# Mutations in an antibody Fv modelled against a bacterial DUF5615 protein

The target is a bacterial DUF5615 domain-containing protein, possibly a single domain of it. The site spans the strand residues near its N-terminus, adjoining helices and several loops, and mixes charged side chains with exposed backbone and small hydrophobic patches.

Target: MKIIIDECLPKRITQFFPDDEVWTVPQIGLSGSTDKILLEELDIRNVEVFITIDGNIEYQQQFKNRVFGTIVIRAVSNHFSDLSHSKNALVEAVKNVSSGNVIRVSL

Starting Fv: VH: QVQLKQSDAELVKPGASVKISCKASGYTFTRYAMHWVKQKPEQGLDWIGYILPNNGLAKYNEKFKDKVTLTADKSSSTASMHLNSLTSEDSAVYFCKRAPYGDGYWGQGTTLTVSS VL: DILMTQSHKFMSTSVGDRVSITCKASQDILRSLAWYQQKPGRSPKVLIYSASKRATGVPDRFTGSGSGTDFTLTISNVQSEDLTDYFCQQLWRNPATFGVGTKLELK

This is the structural model for those sequences.
Amino acid sequence: MKIIIDECLPKRITQFFPDDEVWTVPQIGLSGSTDKILLEELDIRNVEVFITIDGNIEYQQQFKNRVFGTIVIRAVSNHFSDLSHSKNALVEAVKNVSSGNVIRVSL
Amino acid sequence: QVQLKQSDAELVKPGASVKISCKASGYTFTRYAMHWVKQKPEQGLDWIGYILPNNGLAKYNEKFKDKVTLTADKSSSTASMHLNSLTSEDSAVYFCKRAPYGDGYWGQGTTLTVSS
Amino acid sequence: DILMTQSHKFMSTSVGDRVSITCKASQDILRSLAWYQQKPGRSPKVLIYSASKRATGVPDRFTGSGSGTDFTLTISNVQSEDLTDYFCQQLWRNPATFGVGTKLELK
């Protein structure tokens, strides 16, 4: 899969997907984009999954009709053992999300 | 096992329309985009566009936007491509292909011949 | 649109040889490139995705390399069944354009 990690999330999350094409927003040259511009670019780039943090209502409204499924992380743990639990939940969410849909993952 | 079975070869007259179908099995049809590709003999492959079966949204290569309409039927797990106003330039093999690209799931191809 | 150039339409080789097929993108596509094999009358078969990742069931003699604009498919120890057509495709931005192909022939 082609997976894009939002710039506000730890780059370490890319390590959870060793068999996928995984990039962060900065790595694909989209740092500092507005939410609207970012999501439009993700459609053009044939992105399949976008992973971000708990966003505002605007993110939820903009995810419909996107080529990609979206994973929204609520409350990021800063403890390494909790990061391991987040890995399993994130990997499962990526496997199950459909185009235009949102799966929320709580820590 | 994932399978994409396309409709049989078509021989049609110029100016007609045709529907090429791609029946999916072995996976959740609504989860993945379905892409379409054109191949002419001795010419490269052209990406036509994709459809999202979940909501019916389609995106097209500008080259094909006035020629092609993509549809998907969830109840039959079938993606379809309609080609209108056929000319000899539309004679080709047409493939459906499921996302993601690394999985390698292609239909067997449907040969369209537009005979003048 | 991103132009994908395969400079050699035909290449001659012998069984047991090592051959390299090249593909150039008209702009930086990072690693968003796939390589396909196609035998006469058959659908394309993905060999390599993400420039260098081998698809499931593809023999180790097929390797992909490169990033940015210059990409190479290398076939080591060429087998008789490898004497067919090879295409690159960029997946960086829609429309997802293809190279015109390289036909590998017996010398």
């Amino acid at each position: 899969m082609k997976i894009i990690i939002d710039e506000c999330l730890p780059k370490r999350i890319t390590q959870f997907f060793p068999d996928d094409e995984v990039w962060t927003v900065p790595q694909i040259g989209l740092s500092g984009s507005t939410d609207k511009i970012l999501l439009e670019e993700l459609d053009i780039r044939n992105v399949e999954v976008f992973i971000t943090i708990d966003g505002n209502i605007e993110y939820q409204q903009q995810f419909k009709n996107r080529v990609f499924g979206t994973i929204v992380i609520r409350a990021v743990s800063n403890h390494f053992s909790d990061l391991s639990h987040s890995k399993n939940a994130l990997v499962e969410a990526v496997k199950n999300v459909s185009s235009g849909n949102v799966i929320r993952v709580s820590l | 096992q994932v399978q994409l079975k396309q409709s049989d070869a078509e021989l049609v007259k110029p100016g007609a329309s045709v529907k090429i179908s791609c029946k999916a099995s072995g996976y959740t049809f609504t989860r993945y985009a379905m892409h379409w590709v054109k191949q002419k003999p001795e010419q490269g492959l052209d990406w036509i566009g994709y459809i999202l079966p979940n909501n019916g949204l389609a995106k097209y290569n500008e080259k094909f936007k006035d020629k092609v309409t993509l549809t998907a039927d969830k109840s039959s797990s079938t993606a379809s491509m309609h080609l209108n106003s056929l000319t000899s330039e539309d004679s080709a093999v047409y493939f459906c292909k499921r996302a993601p690209y690394g999985d390698g799931y292609w239909g067997q191809g449907t040969t369209l011949t537009v005979s003048s | 649109d991103i132009l994908m150039t395969q400079s050699h339409k035909f290449m001659s080789t012998s069984v047991g040889d090592r051959v390299s097929i090249t593909c150039k993108a008209s702009q930086d596509i990072l690693r968003s490139l796939a390589w396909y094999q196609q035998k006469p009358g058959r659908s394309p078969k993905v060999l390599i995705y993400s420039a260098s990742k081998r698809a499931t069931g593809v023999p180790d003699r097929f390797t992909g390399s490169g990033s940015g604009t210059d990409f190479t498919l290398t076939i080591s120890n060429v087998q008789s069944e490898d004497l067919t057509d090879y295409f690159c495709q960029q997946l960086w931005r829609n429309p997802a354009t293809f190279g015109v192909g390289t036909k590998l022939e017996l010398k």

All structures and effects come from computational assessment of the interface, with no experimental measurement. Numbering is sequential along each chain. Binder residues are marked heavy or light, and each candidate is compared with the working design, the best so far.

## Heavy T30E + L52V + P100N, light W92L

Predicted binding is greatly reduced, and no reliable pose emerges. In the starting design, heavy Leu52 rests against target Val67 and Ser99, heavy Pro100 against target Met1 and Glu48, and light Trp92 against target Ile28 and Arg45. Altering these nonpolar contacts together may cost too much, though the new charge at peripheral heavy position 30 could also contribute.

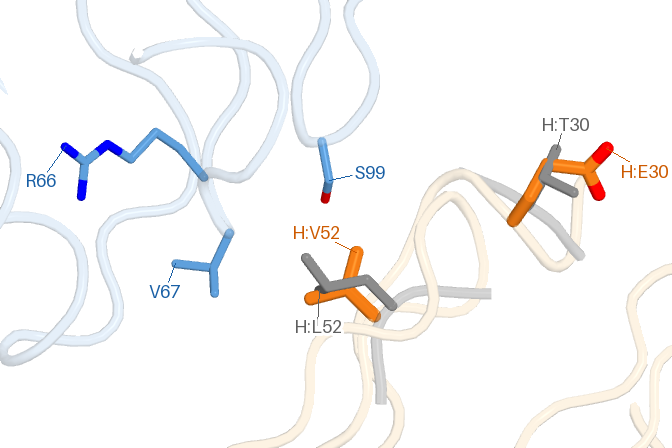
Heavy L52V and T30E near target Arg66, Val67 and Ser99, with old side chains gray, new ones orange and target residues blue. Here and below, any dashes link polar atoms that lie close in one sampled model; a bond that most other predictions lack is treated as absent in the text.

## Heavy Y50F + A99I + P100L, light R93K

This candidate scores below the working design and cannot be placed with confidence. Light Arg93 normally forms a salt bridge with target Glu41 and lies along target Ile44. Lysine keeps the charge with less reach, while the heavy mutations enlarge CDR-H3 side chains and remove a hydroxyl near target Val67. Their effects cannot be separated.

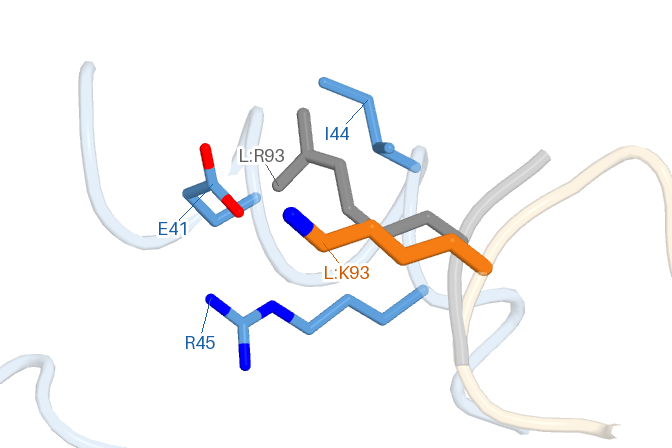
Light R93K with target Glu41, Ile44 and Arg45.

## Heavy L52A, light L91Y

Predicted binding is improved, and this becomes the working design. Light Tyr91 keeps the backbone hydrogen bond to target Lys2, adds packing against Lys2 and Glu21, and hydrogen-bonds to Glu21. Heavy Ala52 gives up contact with target Val67, but heavy Asn54 now meets target Ser98, and heavy Asn55 trades its bond to target Asn65 for the Arg66 backbone. The smaller residue may let CDR-H2 settle differently.

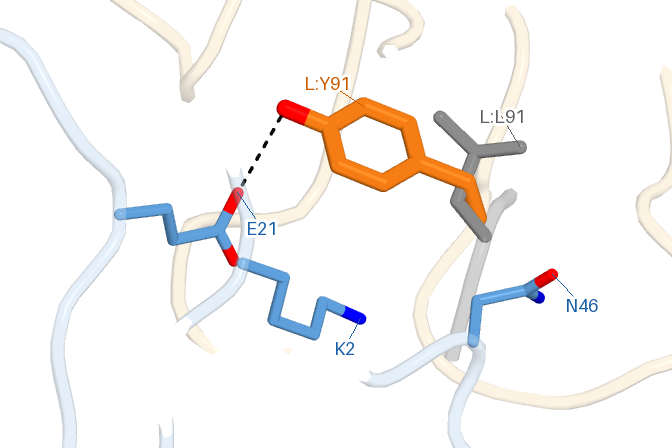
Light L91Y with target Lys2, Glu21 and Asn46.

## Heavy P100F, light R93K

The pair scores far below the working design, with the pose uncertain. A large ring replaces the heavy-chain proline beside target Met1, and lysine replaces the light-chain arginine paired with target Glu41. Crowding or a weakened salt bridge could be responsible.

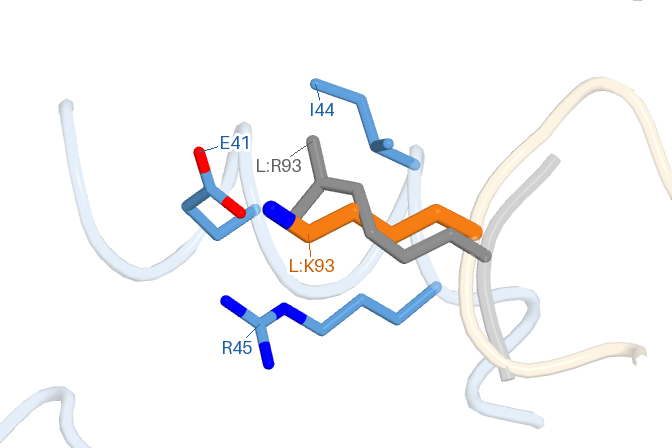
Light R93K beside target Glu41, Ile44 and Arg45.

## Heavy T30I + Y50Q, light R31N + Y91F

These mutations reduce predicted binding. Heavy Gln50 only grazes target Val67, which the aromatic ring had covered. Light Phe91, lacking the hydroxyl, loses the hydrogen bond to target Glu21, along with packing against Lys2. A new bond from light Asn31 to target Trp23 apparently does not compensate.

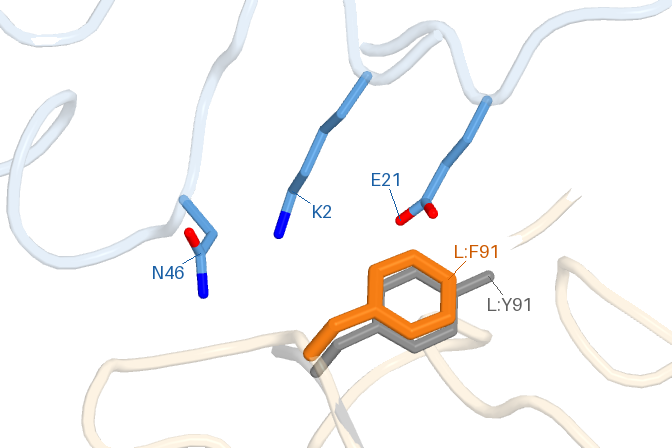
Light Y91F with target Lys2, Glu21 and Asn46.

## Heavy L57F, light L30I + R31Y + S50T

A large drop in predicted binding follows, leaving no dependable pose. Heavy Leu57 had lain against target Asn65 and Arg66, and light Leu30 and Arg31 against target Trp23. Added rings and branching may fit these surfaces poorly, but the cause is unresolved.

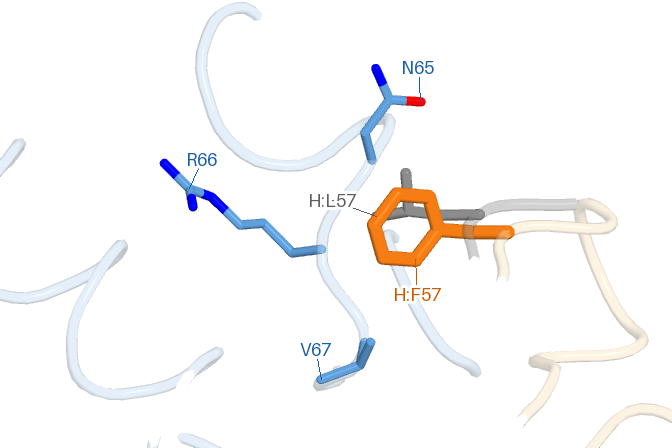
Heavy L57F with target Asn65, Arg66 and Val67.

## Heavy A33G, light Y91L

Predicted binding is essentially unchanged, and the working design stays. Heavy position 33 makes no stable contact either way. Light Leu91 loses the tyrosine's side-chain contacts but retains the backbone bond to target Lys2. The tyrosine thus seems dispensable here, which suggests, without isolating it, that heavy L52A contributed to the earlier gain.

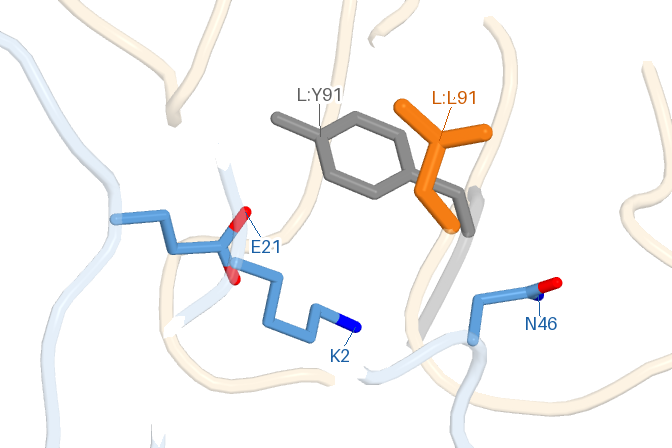
Light Y91L with target Lys2, Glu21 and Asn46.

## Heavy L57I + P100L, light S50I + R93H

The candidate falls below the working design. New packing appears between heavy Ile57 and target Val67, heavy Leu100 and target Asn46, and light Ile50 and target Asp20 and Glu21. However, light His93, shorter and mostly neutral, keeps target Ile44 but loses the Glu41 salt bridge, which may outweigh these additions.

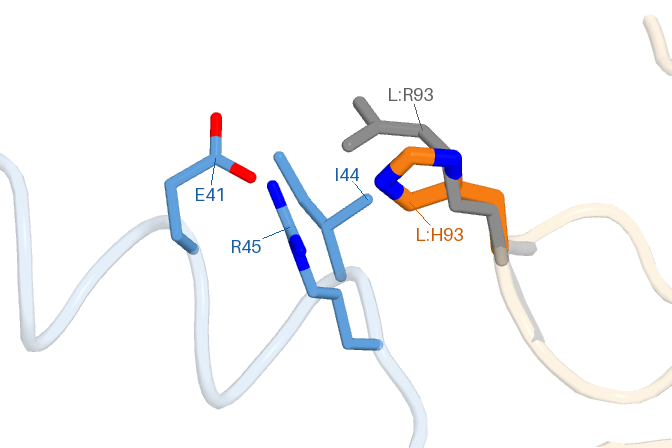
Light R93H with target Glu41, Ile44 and Arg45.

## Light L30Q + R93K

Predicted binding is sharply reduced. Light Gln30 still touches target Trp23, but light Lys93 leaves target Glu41 and Ile44 and lies against the like-charged Arg45. Light Ser32 and Tyr91 also lose contacts with target Lys2. Positive charge alone seems insufficient at light position 93, although the glutamine may share the blame.

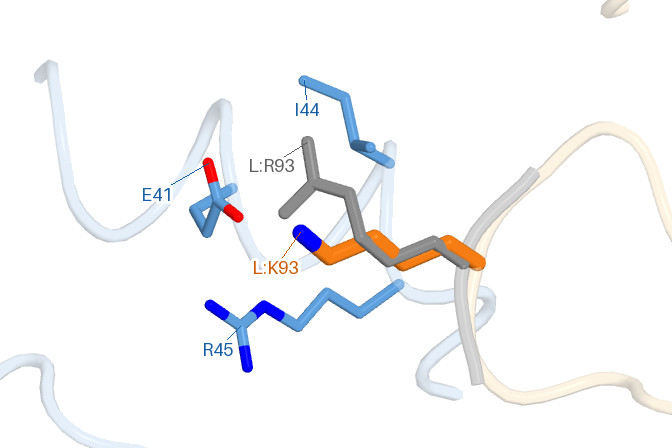
Light R93K near target Glu41, Ile44 and Arg45.

## Heavy Y101F, light Y49Q

This pair scores below the working design. Faint contacts disappear between heavy Tyr101 and target Asn46, and between light framework Tyr49 and target Asp19. Light Lys53 also loses its bond to the target Pro18 backbone, while light Ser50 gains one to target Glu21. These small shifts do not clearly explain the decline.

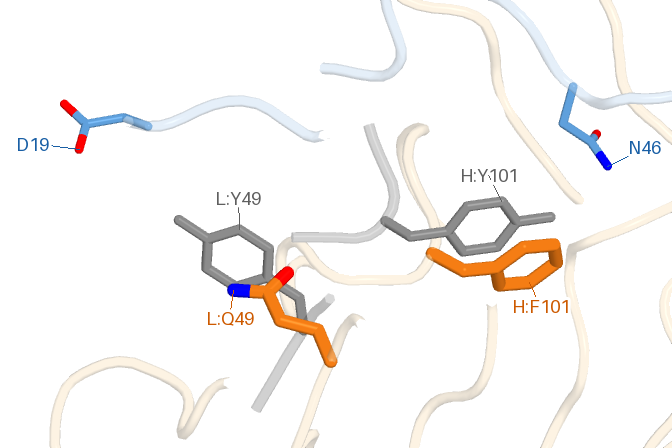
Light Y49Q and heavy Y101F with target Asp19 and Asn46.

## Heavy R31K, light S50G

No appreciable change in predicted binding results, so neither mutation is kept. Heavy Lys31 bonds to the backbone of target Val94, Lys95 and Val97, where arginine reached only Lys95. Either cation plausibly suits the carbonyls at this helix end. Light position 50 stays marginal to target Glu21.

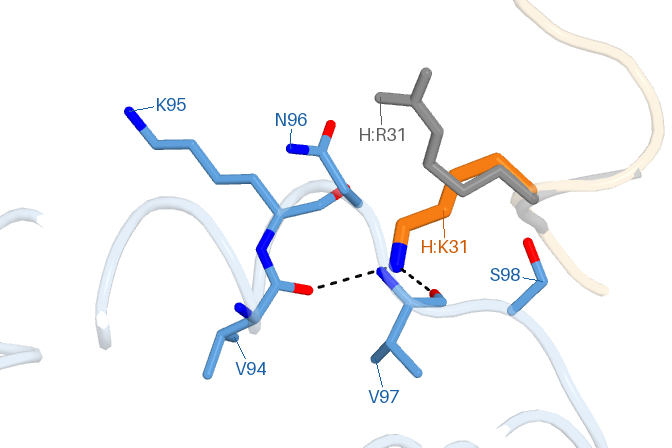
Heavy R31K with target Val94 through Ser98.

## Heavy N54Q, light R31K

The candidate scores level with the working design and is set aside. The longer heavy Gln54 keeps contact with target Ser98 but loses the hydrogen bonds to Ser99 and Asn101, suggesting that these are not essential. Light Lys31 lies against target Trp23 as arginine did.

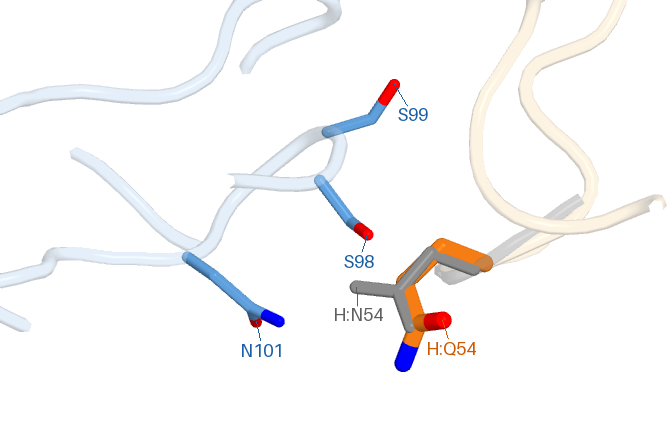
Heavy N54Q with target Ser98, Ser99 and Asn101.

## Heavy L57V, light A96L

Predicted binding is improved, and both mutations are carried forward. Heavy Val57 retains target Asn65 but releases Arg66, while light Leu96 just reaches target Asn46, which alanine did not. Leucine may fill space beneath CDR-L3, but the contacts offer little explanation, especially as light Ser32 loses its bond to target Lys2.

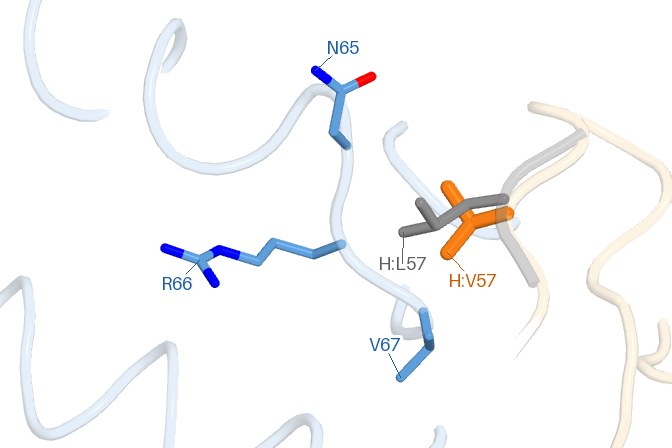
Heavy L57V with target Asn65, Arg66 and Val67.

## Heavy A33V + Y50F + P100N, light R31T

This combination scores above the working design and replaces it. Heavy Phe50 preserves packing against target Val67, so the hydroxyl appears unnecessary. Heavy Val33 brushes target Ser99, and the heavy Thr30 backbone gains a hydrogen bond to target Ser98. Heavy Asn100 remains marginal, and light Thr31 loosens contact with target Trp23. No single mutation can be credited. Heavy Y50F and P100N each appeared in a poorer candidate, so those losses cannot be read as verdicts on them individually.

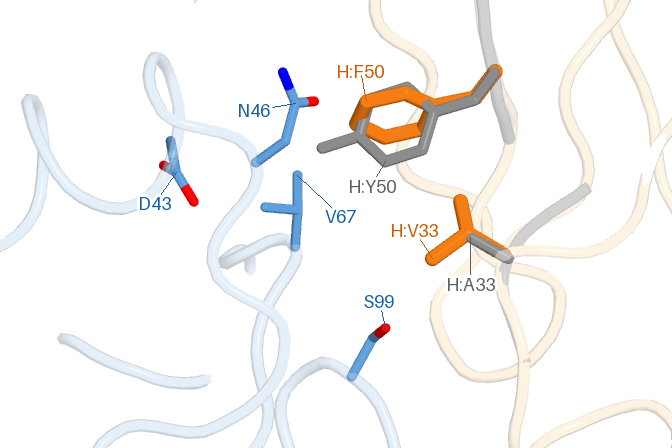
Heavy Y50F and A33V with target Asp43, Asn46, Val67 and Ser99.

## Light K53H + W92Y

Predicted binding is about the same, and the pair is not retained. Light Tyr92 gives up target Ile28 but hydrogen-bonds to Arg45 and, through its backbone, to Lys2. Light His53 loses the bond to the target Asp20 backbone. Gains and losses may offset each other.

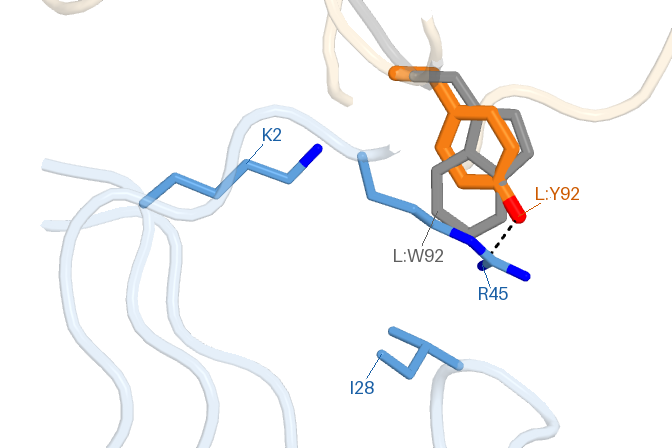
Light W92Y with target Lys2, Ile28 and Arg45.

## Heavy N54H + N55D, light Y91E + R93W

The candidate scores far below the working design and has no well-defined pose. Heavy Asp55 cannot donate the side-chain hydrogen bonds that asparagine offers the target Lys64 and Arg66 backbone. Light Glu91 would face the like-charged target Glu21, and light Trp93 cannot form a salt bridge with target Glu41. Any of these, or the ring at heavy position 54, may contribute.

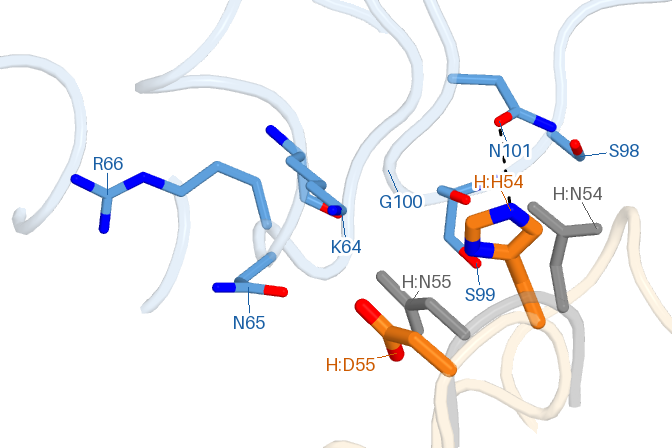
Heavy N54H and N55D with target Lys64 through Arg66 and Ser98 through Asn101.

## Light S50G + L96I

These mutations leave predicted binding unchanged and are not adopted. Light Ile96 sits more firmly against target Asn46, and the light Tyr91 backbone gains a bond to it, but light Lys53 loses target Asp20. Light Gly50 again seems tolerated.

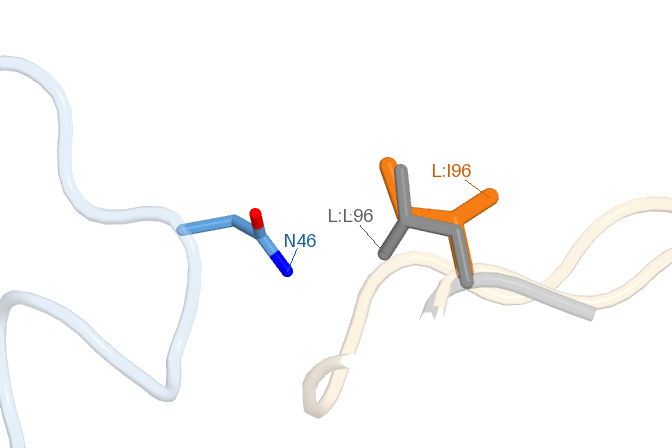
Light L96I with target Asn46.

## Heavy N100A, light Y49L

Predicted binding holds steady, and the working design stands. Heavy Ala100 exchanges faint contacts with target Met1 and Glu48 for packing against Asn46, suggesting that the amide is not required. Light Leu49 loses a slight contact with target Asp19, whose backbone now bonds to light Lys53.

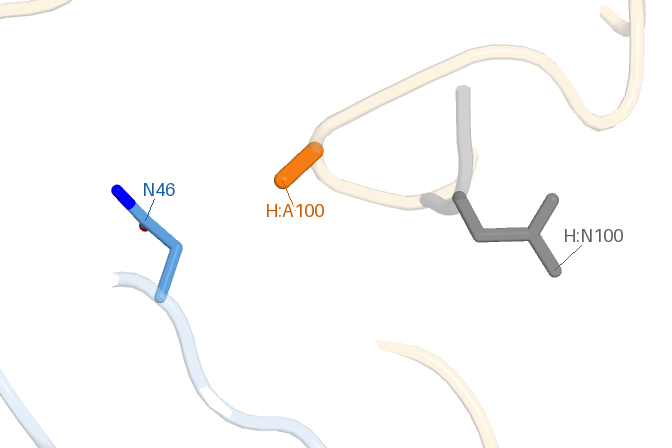
Heavy N100A with target Asn46, the old binder superposed on the new pose.

## The resulting design and its site

The best design carries heavy A33V + Y50F + L52A + L57V + P100N and light R31T + L91Y + A96L. Its predicted binding is greatly improved over the start, and its modelled interface is confident.

Final Fv: VH: QVQLKQSDAELVKPGASVKISCKASGYTFTRYVMHWVKQKPEQGLDWIGFIAPNNGVAKYNEKFKDKVTLTADKSSSTASMHLNSLTSEDSAVYFCKRANYGDGYWGQGTTLTVSS VL: DILMTQSHKFMSTSVGDRVSITCKASQDILTSLAWYQQKPGRSPKVLIYSASKRATGVPDRFTGSGSGTDFTLTISNVQSEDLTDYFCQQYWRNPLTFGVGTKLELK

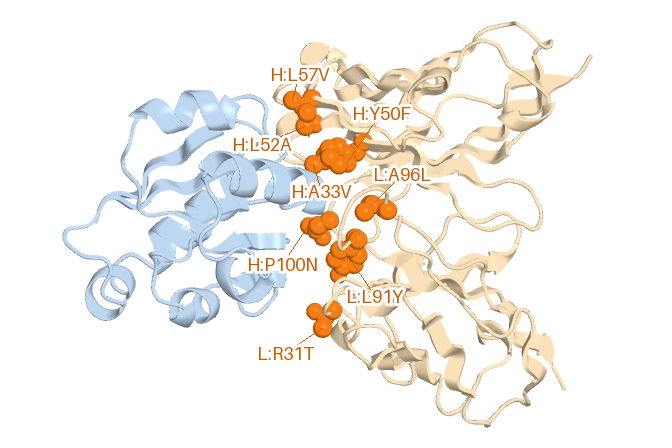
The final complex, with the target pale blue, the binder pale orange and side chains that differ from the start as orange spheres.

On the light chain, the predictions favor Arg93 spanning target Glu41 and Ile44. Every candidate replacing it scores lower, even with lysine, although each carries other mutations. Around it, they favor an aromatic residue at position 92 against target Arg45, leucine or isoleucine at 96 near target Asn46, and backbone bonds from positions 91 and 94 to target Lys2 and Ile44. Tyrosine or leucine serves at 91.

On the heavy chain, they favor an aromatic ring at position 50 over target Val67, compact side chains at 52 and 57, a hydrogen-bond donor at 55 for the target backbone, and a cation at 31 near target Asn96. Small residues suit position 100.

With the caution that these mutations come in groups, the predictions argue against bulky residues at heavy positions 57 and 100, acids at heavy 55 and light 91, and any loss of the salt bridge to target Glu41.